User: The target is the putative transcription repressor NiaR from Alphaproteobacteria: MAVSFTMRTSRLLRLLQILRKSRYPVCGRELAQELGTSLRTLYRDIATLQAEGADIEGEPGVGYVLNQGFFLPPLMFSEEEMFALMLGMKWVSRFGDKPLSEASKQIIAKVKRVVPETVLEAVAAIPNGVGNPAEETFTGEDLGDLREAIRRERKLKIRYKNPAGVASERIIWPIAIGYFPNSRVLVGWCEVSEGFRHFRTDRIQFRVQLQDGFPRRRSDLYIEWQNGQSTR
The starting binder is an 81-residue miniprotein: MTKYEKYKKYLEGNKNFRKAYSSLEEALENISLDEIAQIILILIDEEEGTYVAIFLDSDFNPLGAVQISEEEALQIRKLFS
How does it sit?

Expert: The binder's first strand pairs with the target's strand at Leu75 to Phe77. Its first helix and the loop around Phe60 meet target Lys110 to Pro116, while its third helix rests against target Leu13, Gln17, Pro73 and Pro74. All structures and binding effects here are computed rather than measured.

User: What does the mutant Glu25Lys/Ile42Met do?

Expert: It is predicted to be harmless, with no real gain, so the start stays. Lys25 gives up contact with target Phe5 and only grazes Thr6 and Thr9. Met42 trades target Val114 and Pro116 for Phe77, Glu79 and Met82.

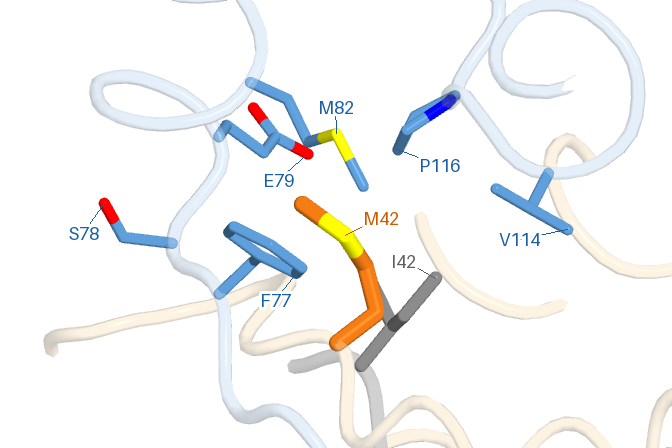
Ile42Met near target Phe77, Glu79, Met82, Val114 and Pro116, with the old side chain gray, the new one orange and target residues blue. In every panel, a dashed line is a polar contact in that particular model; the text goes by what most predictions agree on, which may be fewer bonds.

User: And Glu25Met/Ser32Glu?

Expert: This pair is predicted to be neutral and is not kept. Met25 lies against target Phe5 as glutamate did, and Glu32, like serine, only brushes target Glu52.

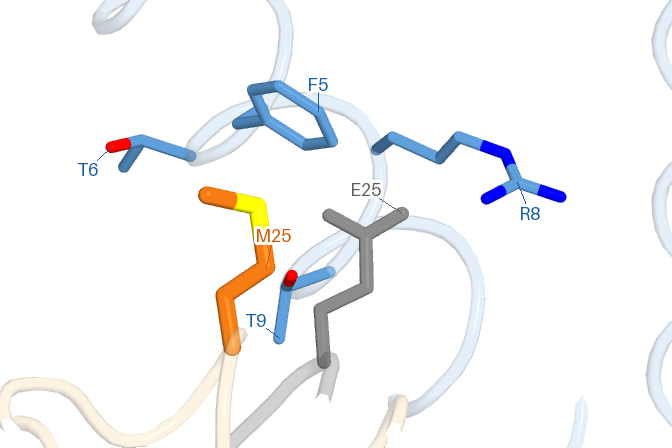
Glu25Met beside target Phe5, Thr6, Arg8 and Thr9.

User: What about Ile40Thr/Phe60Met?

Expert: It is predicted to be harmful, and the binder can no longer be placed reliably. Ile40 lay against target Val114, and Phe60 against Lys110, with its backbone bonded to Arg113. A smaller, polar threonine and the loss of a flat ring could each weaken that patch.

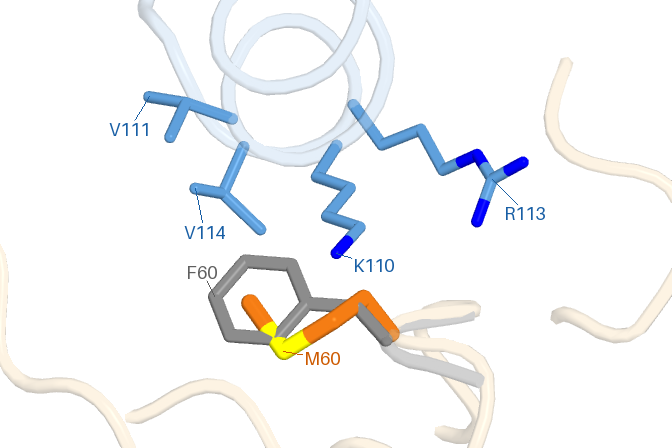
Phe60Met near target Lys110, Arg113 and Val114.

User: How does Ile31Ala/Phe60Asn fare?

Expert: The mutant is predicted to be harmful, and its position on the target is uncertain. Ile31 had no steady target contact, though it may support the fold. This and the previous mutant both remove Phe60, suggesting that its ring matters, but neither isolates it.

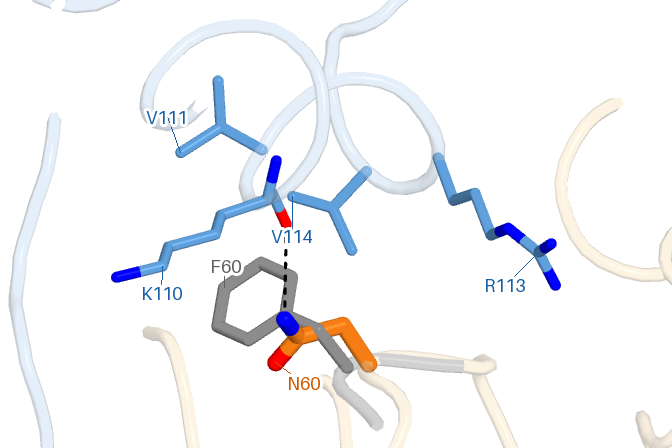
Phe60Asn near target Lys110, Arg113 and Val114.

User: What happens with Lys6Glu/Tyr10His?

Expert: These swaps are predicted to be helpful, giving the best design so far. Lys6 had no steady partner, whereas Glu6 hydrogen-bonds to target Thr118 and forms a salt bridge with Arg151. His10 keeps tyrosine's bond to the target's Lys112 backbone, adds one to Val115, and nestles against Val115 and Pro116. An acid near the arginine and a compact ring along the loop may both contribute.

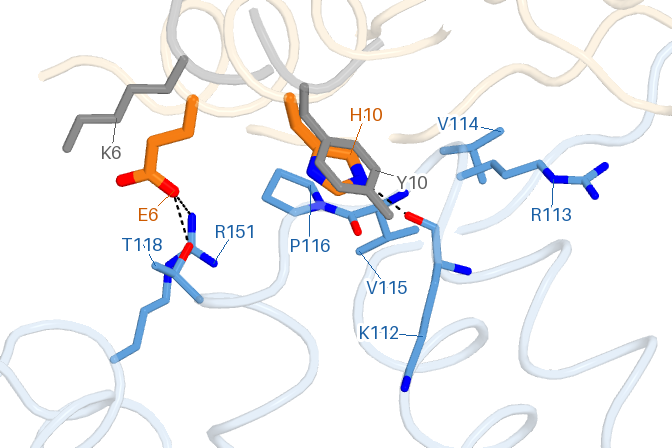
Lys6Glu/Tyr10His with target Lys112, Val115, Pro116, Thr118 and Arg151.

User: With those in place, what about Leu28Phe/Tyr51Lys?

Expert: The pair is predicted to be very harmful and is dropped. Phe28 reaches target Thr9 and Leu13, where leucine only skimmed Thr9, but Lys51 loses tyrosine's contact with target Met76. Uncovering that hydrophobic residue may be costly, or the larger Phe28 may crowd its neighbors.

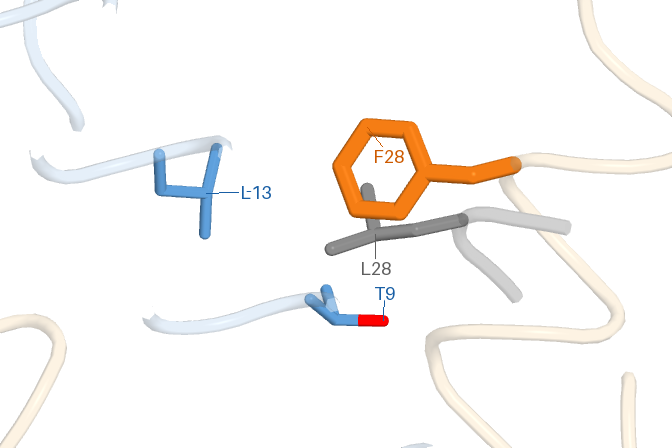
Leu28Phe beside target Thr9 and Leu13.

User: And Glu71Val/Leu74Ile?

Expert: It is predicted to be harmless but no improvement, so it is left behind. Neither new side chain steadily touches the target, and only Leu74's faint contact with target Met76 goes. Both positions appear peripheral.

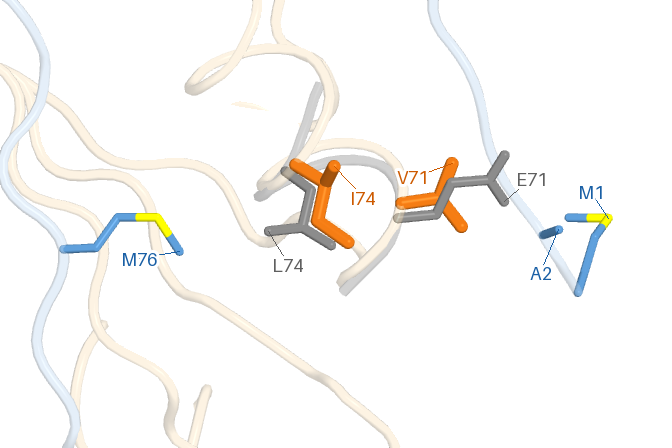
Glu71Val/Leu74Ile with target Met1, Ala2 and Met76.

User: What comes of Ile44Arg/Leu74Tyr?

Expert: This mutant is predicted to be harmful. Arg44 forms a salt bridge with target Glu79, which isoleucine hardly reached, while Tyr74 finds no partner. Binder Glu6 also loses its bridge to target Arg151, so one charge pair may merely replace another. The contacts do not fully explain the decline.

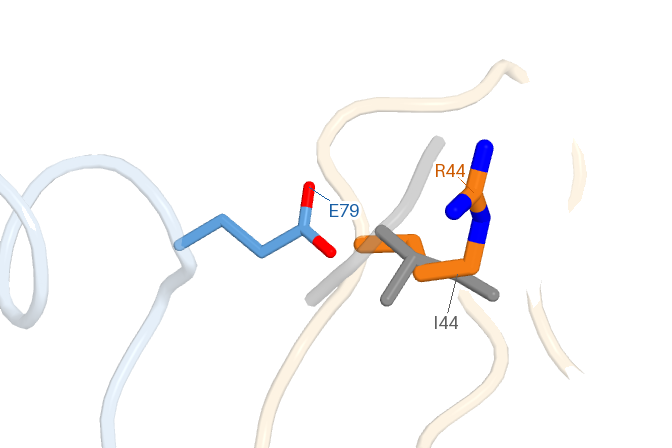
Ile44Arg beside target Glu79.

User: What about Ile42Leu/Glu72Val?

Expert: It is predicted to be helpful and becomes the best design so far. Ile42 now has only glancing contacts, whereas Leu42 settles against target Phe77, Ser78, Met82 and Pro116. Val72 meets target Val3, Ser4 and Phe5, where glutamate just skimmed Ser4. Closer hydrophobic packing seems to outweigh the loss of binder Glu6's polar contacts. Met42 reached a similar patch without a gain, so leucine's shape or Val72 may make the difference.

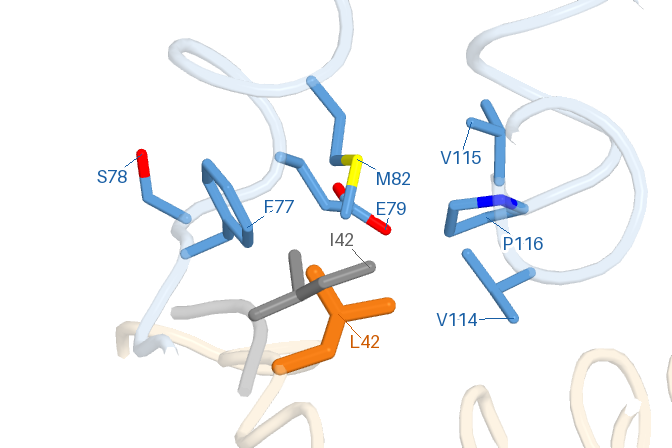
Ile42Leu among target Phe77, Ser78, Met82 and Pro116.

User: Building on that, how does Ala37Arg/Pro62Ser do?

Expert: The combination is predicted to be strongly harmful. Arg37 keeps alanine's backbone bond with target Leu72 and adds side-chain contact there, but Ser62 loses proline's contact with target Arg113. Binder His10 also lets go of the target's Lys112 and Arg113 backbone. Proline may brace its loop, or arginine may be too bulky.

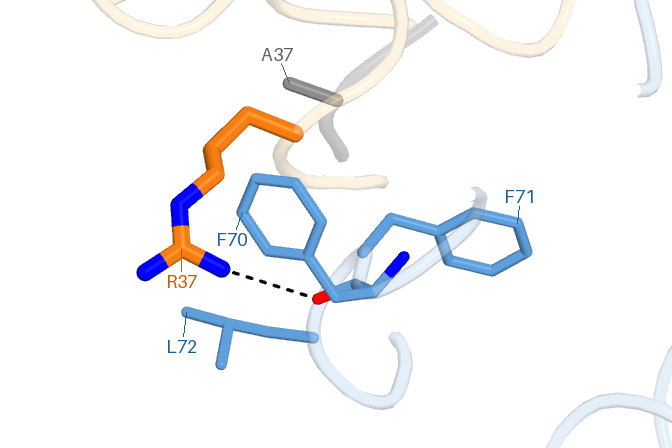
Ala37Arg beside target Phe70, Phe71 and Leu72.

User: And Ile40Leu/Ile76Lys?

Expert: These are predicted to be very harmful, leaving no dependable binding arrangement. Ile40 rested on target Phe77 and Ile76 on target Pro74. Lysine brings a charge to a hydrophobic contact, a plausible cause, though leucine also favors strands less than isoleucine does.

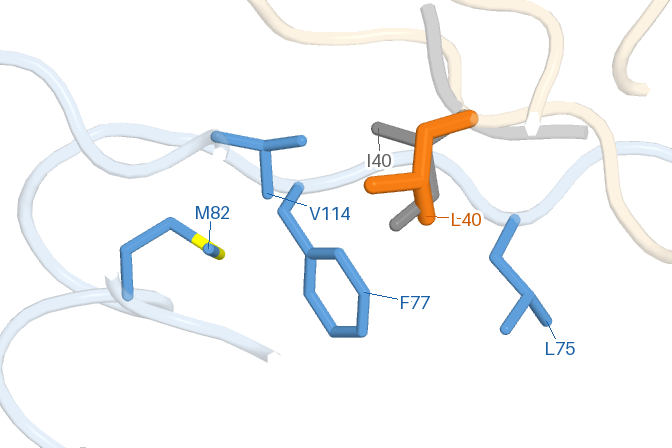
Ile40Leu near target Leu75, Phe77, Met82 and Val114.

User: What does Glu25Tyr/Val66Phe do?

Expert: It is predicted to be severely harmful. By this stage Glu25 touches target Phe5 and hydrogen-bonds to Thr6 and Thr9, and Tyr25 abandons all three for Leu12. Lysine and methionine were tolerated here, but in a design without those bonds. Phe66 makes no steady target contact and could instead strain the fold.

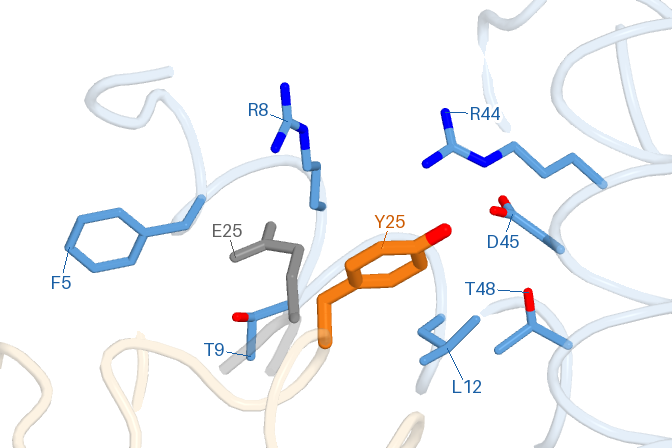
Glu25Tyr near target Phe5, Thr9 and Leu12.

User: How about Glu25Asp/Phe80Tyr?

Expert: This mutant is predicted to be harmful. Asp25 still bonds to target Thr6 and Thr9, though it leaves Phe5. Tyr80 stays against target Gln17, Phe71, Pro73 and Pro74, but loses phenylalanine's contact with Leu13 and its backbone bond to Gln17. The added hydroxyl may fit poorly in this largely hydrophobic pocket.

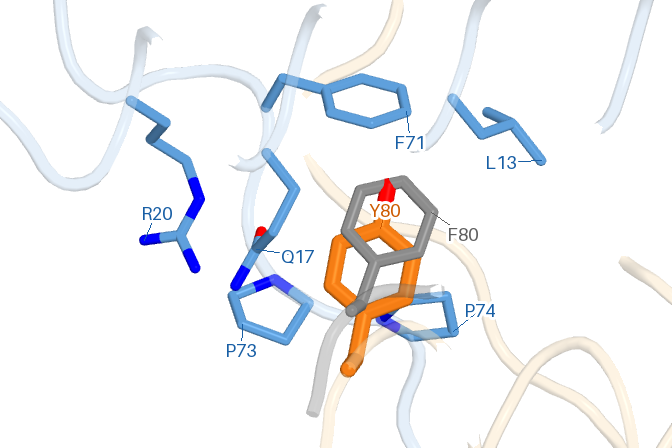
Phe80Tyr among target Leu13, Gln17, Phe71, Pro73 and Pro74.

User: And Glu25Asp/Gln67Asp?

Expert: Together they are predicted to be helpful, making this the best design so far. Asp25 retains glutamate's bonds to target Thr6 and Thr9 and its contact with Phe5. Asp67 keeps the backbone pairing with target Ala2 and adds a bond to Met1's backbone, perhaps steadying the target's N-terminus. Binder Lys3 regains a salt bridge with target Glu79, and Glu6 its bond to Thr118. Since both Asp25 mutants share that swap, Tyr80 is the likelier cause of the previous decline.

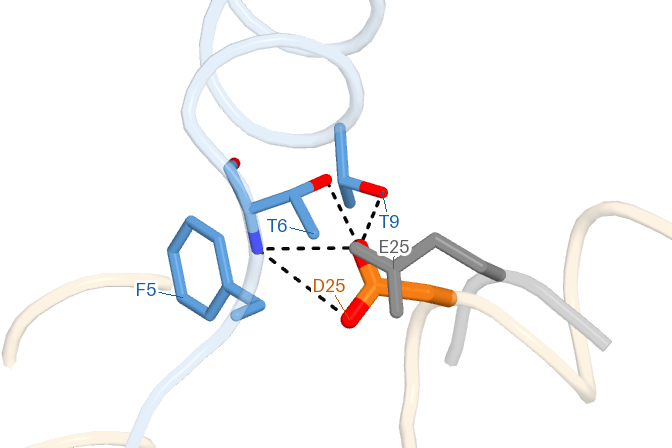
Glu25Asp beside target Phe5, Thr6 and Thr9.

User: What about Asn14Tyr/Asp34Ser?

Expert: The pair is predicted to be harmful and is not kept. Ser34 stays against target Gly53 and gains bonds to the Glu52 backbone. Tyr14 leans on target Arg113 but loses asparagine's bond to its backbone, and binder Pro62 slips away from that arginine. A bulky ring may disrupt the fit there.

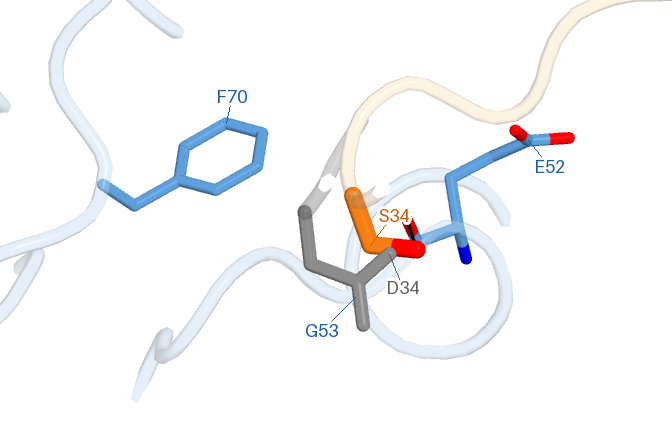
Asp34Ser with target Glu52, Gly53 and Phe70.

User: Which design is best overall, and what does this target want?

Expert: The best carries Lys6Glu/Tyr10His/Glu25Asp/Ile42Leu/Gln67Asp/Glu72Val. It is predicted to bind far better than the start, with a confidently modelled interface: MTKYEEYKKHLEGNKNFRKAYSSLDEALENISLDEIAQIILLLIDEEEGTYVAIFLDSDFNPLGAVDISEEVALQIRKLFS

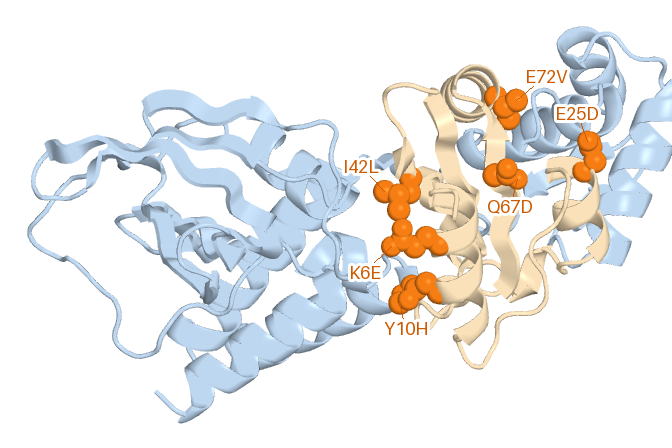
The final complex, with the target pale blue, the binder pale orange and side chains that differ from the start as orange spheres.

The predictions favor a binder strand paired with target Leu75 to Glu79 and flanked by hydrophobic side chains: Ile40 and Leu42 on target Phe77, Tyr51 on Met76, Ile76 on Pro74, and Phe80 between Leu13 and Pro73. Along target Lys110 to Thr118, they favor binder Phe60 and Pro62 for packing, with Glu6, His10 and Asn14 for hydrogen bonds. The target's N-terminal stretch appears to suit short acids at binder positions 25 and 67 and a small hydrophobic side chain at 72.

They argue against charged or polar replacements at the hydrophobic contacts, and against bulky rings at binder positions 14 and 25. An added salt bridge or contact does not ensure a predicted gain. Because the swaps come in pairs, each single-position preference remains an inference.